Scientist: This site on UPF0102 protein PEL8287_01013, from Alphaproteobacteria, mixes greasy side chains with charged ones across helices, strands and loops. How does a minibinder cover the first kind without stranding the second away from water?

The target is: MSKPDEKGCAPPDRAQRHEAGQRAYLSGDSAERSVAAEYFKRGCTVLETRWRGHGGEIDLIIRDGPVYVFCEVKKARNFDVAMTRLRPAQMRRIHAAAEEFLGTTKSGSLSEVRFDLAIMDGQGRIEILENAFGHF

The starting binder is: GPSEKLARLTREMGELLAEEKLDEKAIARVALEMAKEVEKISGTELATELKKLLVQLMMTDDPKVKEKIRKGFEKQLDVTARVMAQ

Folding the sequences together gives this model.
């Protein structure tokens, strides 16, 4: 019995070329994998994990239909605790990296974008605040 | 009851937002409590809006952005007051 390939669920092939090393790093960031799976369940496509631009790193880059979603992942017992770990420098780095990433896409700055905050607690429950830190 | 607690929190937030210099720690504490109380009374939509403003406040140090966030909180106070009046 052969299993058919699932084409729409795979991350970008470039990320897979370093699979052994990346898999070890991704294992250390189980919250990011869990949040990625949550976006997949919601019908989104995960494009990149821990994408590194010159100005910063993005935990997850996702496509939700026509929208590019840049997601920051926090592991915290609840929203109260997650708040204590937010930093303006993180937002600046994420926004800079997002602009850099969009520069590699066909639509560039014309793309519809969203900046999400995902919080995963110790029990694996995930809260996603969509568009929590975009468009000031 | 819960509506009375929300009314006190809303009044306190109004006072904090009227200050010449914003006490961001106090605003964060009150906004968080307001989100919890609003969720009990009105559900998740209004609570989510308060949480989003709070995240924005914590993740910026740009005064222009902070002024927009302040106006966002003022708008949500008006919405909250309307919910409480129903």
């Amino acid at each position: 019995m052969s299993k058919p390939d699932e084409k729409g669920c795979a991350p970008p092939d470039r990320a897979q070329r370093h699979e052994a090393g990346q898999r070890a790093y991704l294992s250390g960031d189980s919250a990011e994998r869990s949040v990625a799976a949550e976006y997949f369940k919601r019908g989104c496509t995960v494009l990149e994990t821990r994408w590194r631009g010159h100005g910063g790193e993005i935990d997850l880059i996702i496509r939700d239909g026509p929208v590019y979603v840049f997601c920051e992942v926090k592991k915290a017992r609840n929203f109260d605790v997650a708040m204590t770990r937010l930093r303006p420098a993180q937002m600046r780095r994420i926004h800079a990296a997002a602009e850099e990433f969009l520069g590699t896409t066909k639509s560039g700055s014309l793309s519809e974008v969203r900046f999400d905050l995902a919080i995963m607690d110790g029990q694996g429950r995930i809260e996603i605040l969509e568009n929590a830190f975009g468009h000031f | 009851g819960p509506s009375e607690k929300l009314a006190r929190l809303t009044r306190e937030m109004g006072e904090l937002l009227a200050e010449e210099k914003l006490d961001e720690k106090a605003i964060a504490r009150v906004a968080l409590e307001m989100a919890k109380e609003v969720e009990k009374i009105s559900g998740t939509e209004l609570a989510t809006e308060l949480k989003k403003l709070l995240v924005q406040l914590m993740m910026t140090d740009d005064p222009k952005v902070k002024e927009k966030i302040r106006k966002g909180f003022e708008k949500q106070l008006d919405v909250t007051a309307r919910v409480m009046a129903q």

Colleague: We can compare candidates with the running best, initially that binder. However believable, these structures and binding effects are computed, not measured.

Scientist: What happens with binder substitutions K51N, K52Y, Q56N and V65P?

Colleague: In helix 3, K51 lies against target F79 and L129 and forms a salt bridge with E127, while K52 touches target A132. Q56 and helix 4's V65 both meet target F136. The combination is predicted to weaken binding greatly. No reliable pose emerges. The lost charge pair or a helix-straining proline could be responsible.

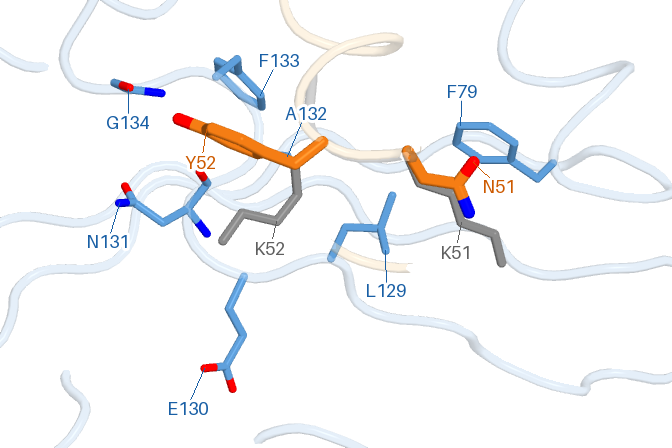
K51N and K52Y overlaid on the earlier pose near target F79, L129 and A132, with old side chains gray, new ones orange and target residues blue. The close-ups each come from a single predicted structure, whose polar contacts are dashed; the description keeps to bonds found in a majority of the models.

Scientist: And K51R, K52R, L54F and Q56D?

Colleague: Three of those positions recur, joined by helix 3's L54, which rests on target F79 and M83. By the model, this candidate is far less likely to bind. Its placement is uncertain. Arginine preserves both positive charges, so side-chain shape or the added aspartate may be the trouble.

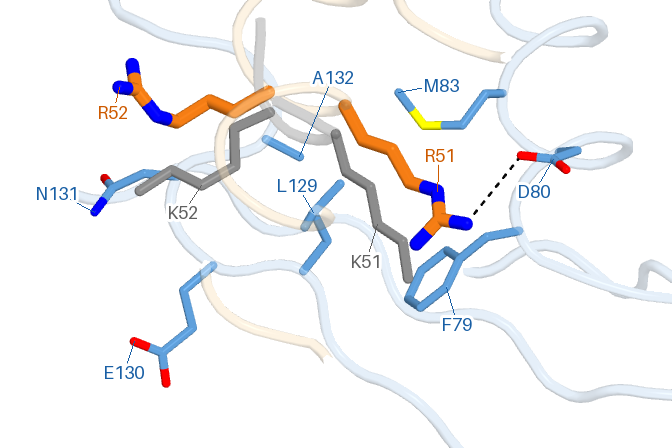
K51R and K52R beside target F79, L129 and A132.

Scientist: What about K51E alone?

Colleague: That reverses the charge paired with target E127, and predicted binding weakens sharply. There is no dependable pose, but glutamate would plausibly repel E127 and offer less hydrocarbon than lysine to target F79 and L129.

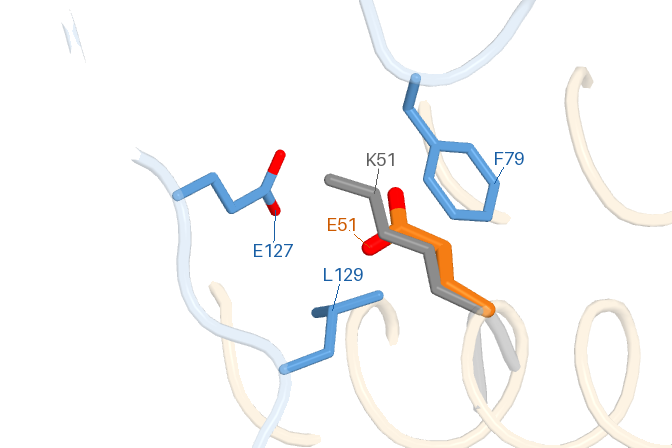
K51E overlaid on the earlier pose near target F79, E127 and L129.

Scientist: How do L32M, K51I, M58L and D61M fare?

Colleague: Helix 2's L32 touches target F79 and D80, and helix 3's M58 only grazes target M83, L86, R87 and P88. The loop residue D61 meets target P88 and pairs with R92. Binding becomes much less likely, by the model. The complex is unresolved. Losing the salt bridges of both K51 and D61 may contribute, though no substitution is isolated.

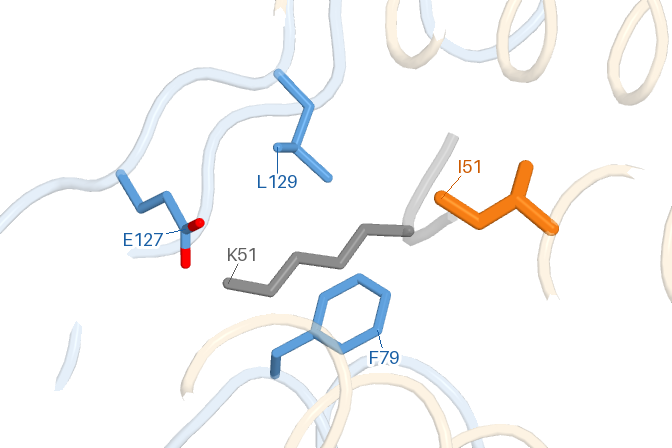
K51I overlaid on the earlier pose near target F79, E127 and L129.

Scientist: Suppose we take T48V, K52Y, M58W and V65L?

Colleague: T48, in helix 3, brushes target L129, while the others face target A132, the M83 patch and F136, respectively. These substitutions are predicted to weaken binding severely. The binder finds no clear placement, perhaps because the larger side chains crowd the interface.

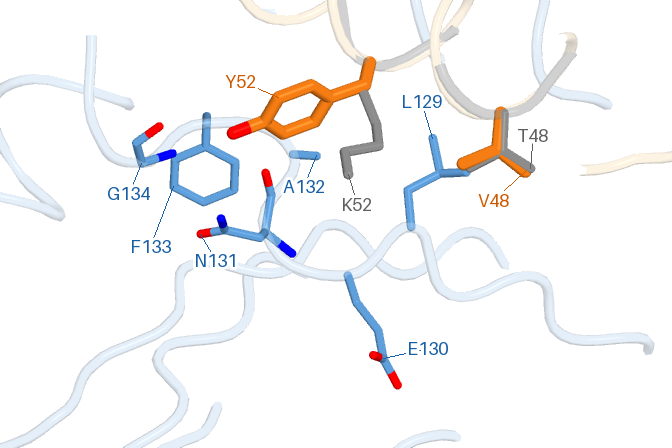
K52Y and T48V overlaid on the earlier pose near target L129 and A132.

Scientist: What of L32H, M58F, D61G and V65L?

Colleague: These alter the residues facing target F79, M83, R92 and F136, respectively. The model makes this candidate far less likely to bind. Its contacts cannot be trusted, although glycine removes the partner of target R92 and might loosen the binder's loop.

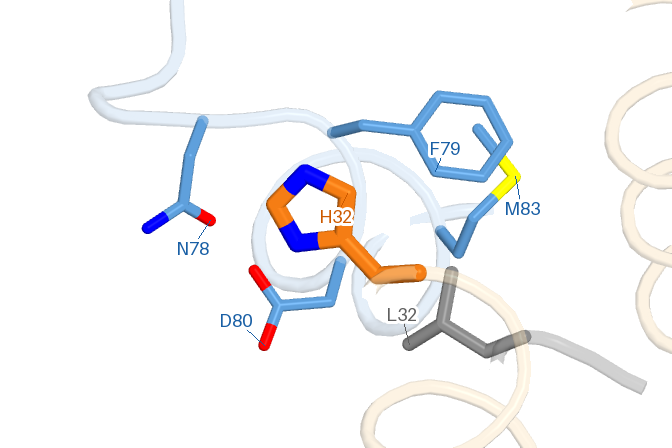
L32H beside target F79, D80 and M83.

Scientist: And M58L by itself?

Colleague: The methionine only skims the target around M83 and L86. Leucine is predicted to strengthen binding, and this becomes the running best. L58 settles against both residues, although binder K52 loses target A132 and binder V55 loses target F79. A compact, branched hydrocarbon probably fits this greasy patch better. Its earlier appearance with three other substitutions shows how a group can hide a helpful change.

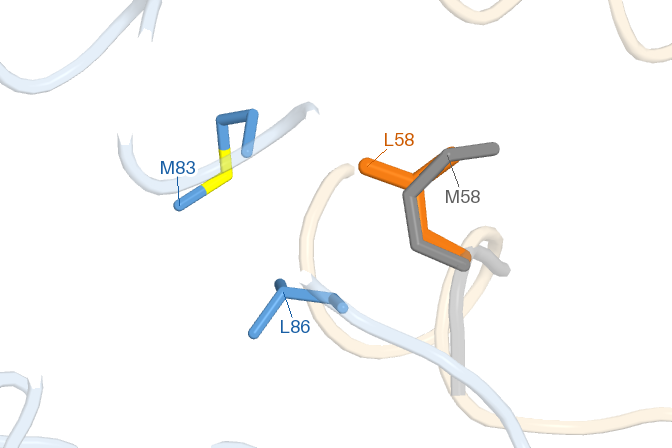
M58L beside target M83 and L86.

Scientist: With L58 carried forward, what do K51L, K52M, Q56A and K68Q do?

Colleague: K51 still pairs with target E127, and K52 now touches target L129 and hydrogen-bonds to the E130 backbone. Q56 grazes target N131 and A132, while helix 4's K68 has no lasting partner. Predicted binding weakens greatly. No convincing pose remains, possibly because nonpolar replacements cannot supply the polar links of K51 and K52.

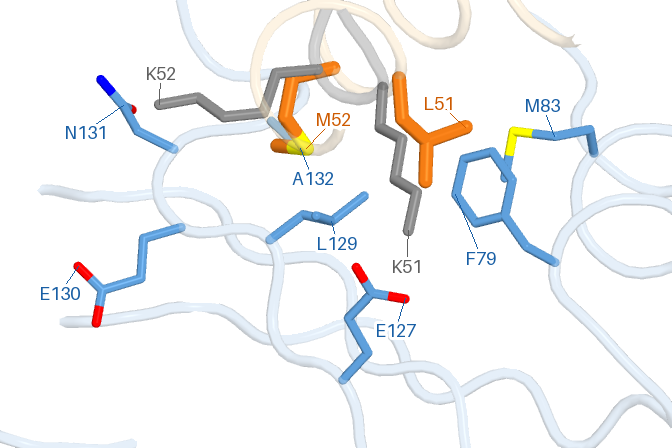
K52M and K51L overlaid on the earlier pose near target E127, L129 and E130.

Scientist: How about M59F?

Colleague: M59, in helix 3, nestles against target L86, M91 and F133. With phenylalanine, the binder is much less likely to bind, by the model. The ring meets target L86, R87 and P88 instead, and binder L58 loses L86. Binder T48 and Q56 gain hydrogen bonds and V55 regains target F79, but the rigid ring seemingly cannot follow the surface as methionine does.

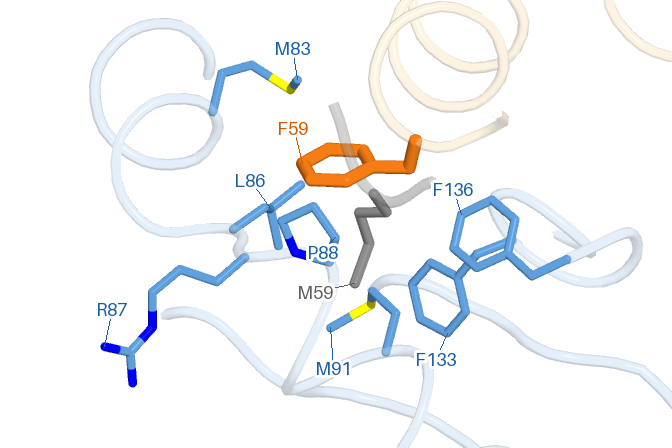
M59F among target L86, R87, P88, M91 and F133.

Scientist: What follows from L32G, L54I, V55L and L58F?

Colleague: V55, in helix 3, sits among target M83, L86, L117 and A132. L54 and L58 share target M83, and L32 covers target F79 and D80. The set is predicted to weaken binding substantially. G32 loses its hold, I54 keeps the same partners, L55 trades target L86 for F133, and F58 retains only M83. Uncovering target L86 may matter, as may glycine's poor fit in a helix.

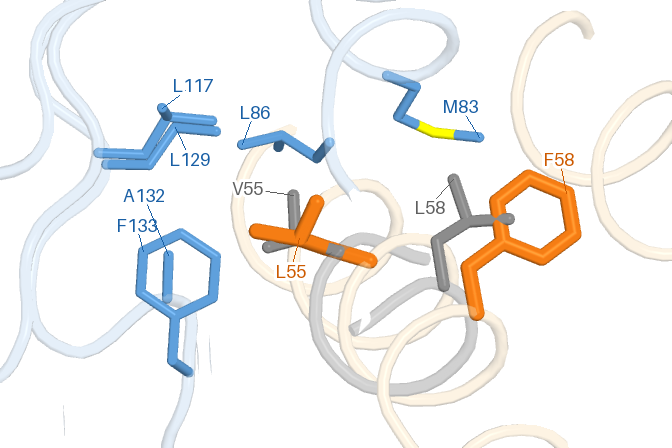
V55L and L58F near target M83, L86, L117 and F133.

Scientist: And K36N, V55I, M59I and T60I?

Colleague: Helix 2's K36 pairs with target D80, V55 and M59 share target L86, and the loop residue T60 skims target P88 and M91. By the model, binding is far less likely. The arrangement is uncertain, but a lost salt bridge or awkwardly branched isoleucines could explain it.

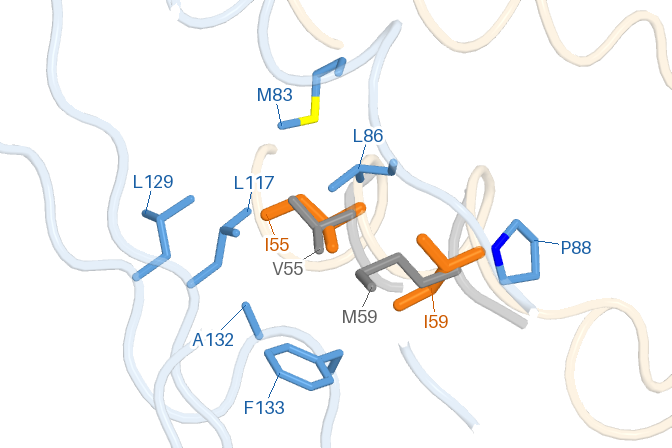
V55I and M59I near target L86, P88, L117 and F133.

Scientist: What does V55I do on its own?

Colleague: It adds one carbon to the valine facing target M83, L86, L117 and A132. That is predicted to weaken binding sharply. Isoleucine keeps those partners and adds target F79 and F133, while binder M59 gains target R87 and binder L58 loses target L86. The contacts hardly explain so large a drop, though the extra bulk may wedge L58 away.

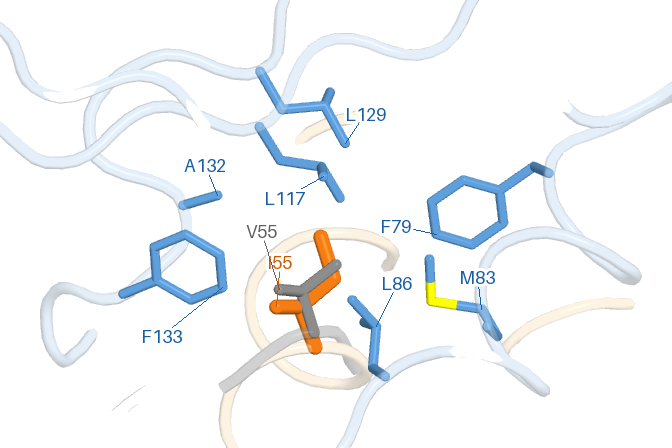
V55I among target F79, M83, L86, L117, A132 and F133.

Scientist: What about L32E, T60I, K68E and V83E?

Colleague: L32 rests on target F79 and D80, T60 makes only glancing contact, and binder K68 and V83, in helix 4, make none consistently. This candidate is much less likely to bind, by the model. No trustworthy pose results. Glutamate beside target D80 suggests repulsion, but the group obscures the cause.

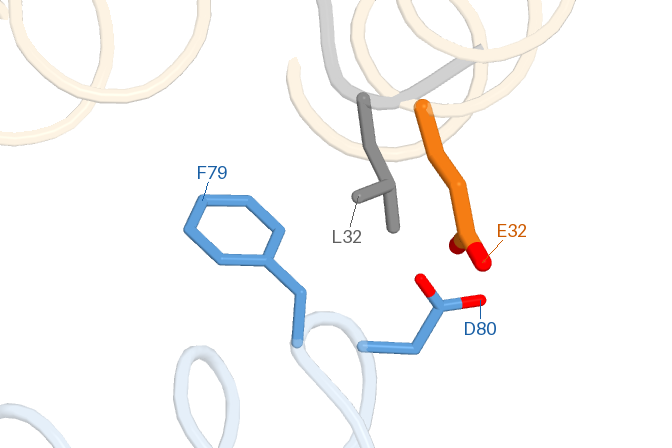
L32E overlaid on the earlier pose near target F79 and D80.

Scientist: And L58K?

Colleague: It replaces the leucine lying on target M83 and L86, and is predicted to weaken binding. Lysine still touches both and hydrogen-bonds to the M83 backbone, but its charge approaches the positive target R87. Binder L54 also loses target M83, while binder V55 and M59 gain contacts. Lysine's hydrocarbon stem probably stands in partly for leucine, with its charged tip imposing a cost.

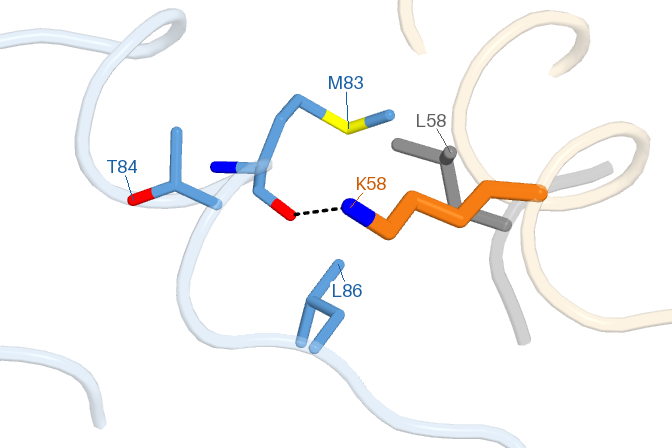
L58K beside target M83, T84 and L86.

Scientist: How do A35R, E39S, Q56R and T60I fare?

Colleague: A35 and E39, in helix 2, have no regular target partners. Q56 brushes target N131 and A132, and T60 brushes target P88 and M91. Together the substitutions are predicted to strengthen binding, and all four join the running best.

R35 lies across target F79, D80 and M83 and forms a salt bridge with D80, whose backbone hydrogen-bonds to binder S39. R56 hydrogen-bonds to the backbone of target N131 and A132 and leans on F136, while I60 has no stable contact. Binder V38 and V55 pick up target F79, and K52 regains target A132. Meanwhile binder L32 lets go, and L54 loses target M83. Arginine's reach and hydrogen-bond donors plausibly suit these polar edges, but no single substitution can take the credit.

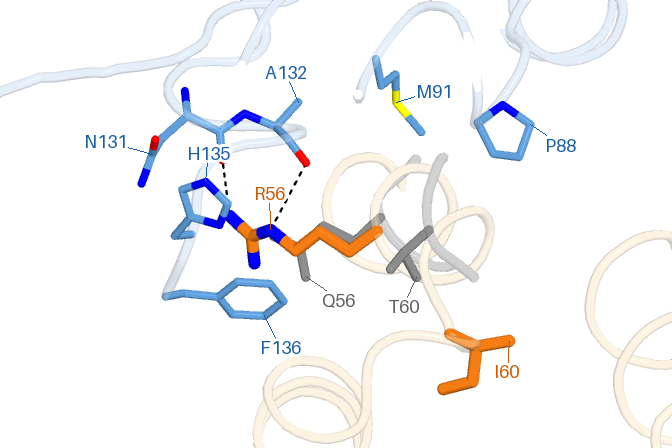
Q56R and T60I near target P88, M91, N131, A132 and F136.

Scientist: On that background, what does L58D do?

Colleague: L58 now contacts target M83, L86 and M91. Aspartate makes binding far less likely, by the model. No credible pose appears, presumably because a short, charged side chain is costly to bury among nonpolar ones.

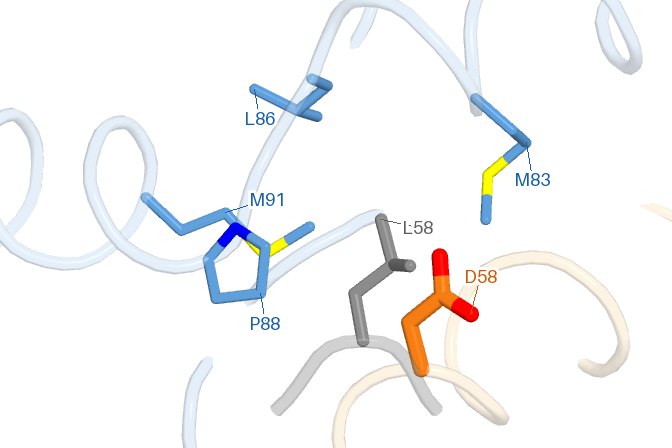
L58D near target M83, L86, P88 and M91.

Scientist: Which design is best overall?

Colleague: The one carrying A35R, E39S, Q56R, M58L and T60I. It has a confidently modelled interface and is predicted to be far more likely to bind than the start.

Its sequence is: GPSEKLARLTREMGELLAEEKLDEKAIARVALEMRKEVSKISGTELATELKKLLVRLLMIDDPKVKEKIRKGFEKQLDVTARVMAQ

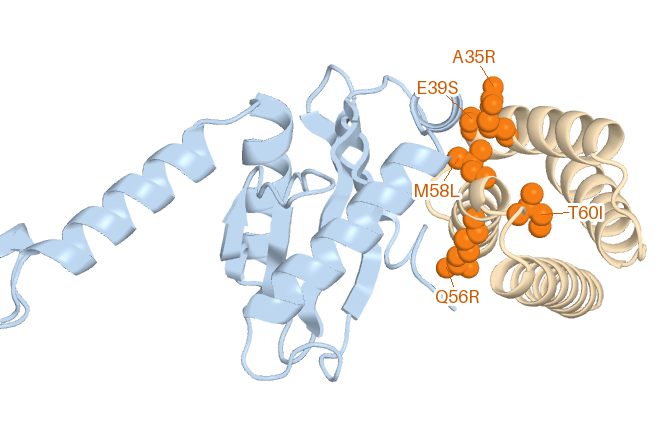
The whole final complex, with the target pale blue, the binder pale orange and side chains that differ from the start as orange spheres.

Scientist: So what does this target want from a binder?

Colleague: The predictions favor a closely fitted nonpolar face on helix 3. That means L54 on target F79, a small valine at 55 against target F79, L86 and A132, leucine at 58 on target M83, L86 and M91, and flexible methionine at 59 near target P88 and M91.

Around that face, they favor long, positive side chains and hydrogen-bond donors. K51 pairs with target E127, R35, K36 and S39 engage target D80, and K52 and R56 reach the target backbone from E130 to A132. Among these, only position 51 is tested alone.

They disfavor an acid at binder position 51, either charge at 58, an aromatic ring at 59 and even one extra carbon at 55. Touching more target residues does not by itself strengthen predicted binding.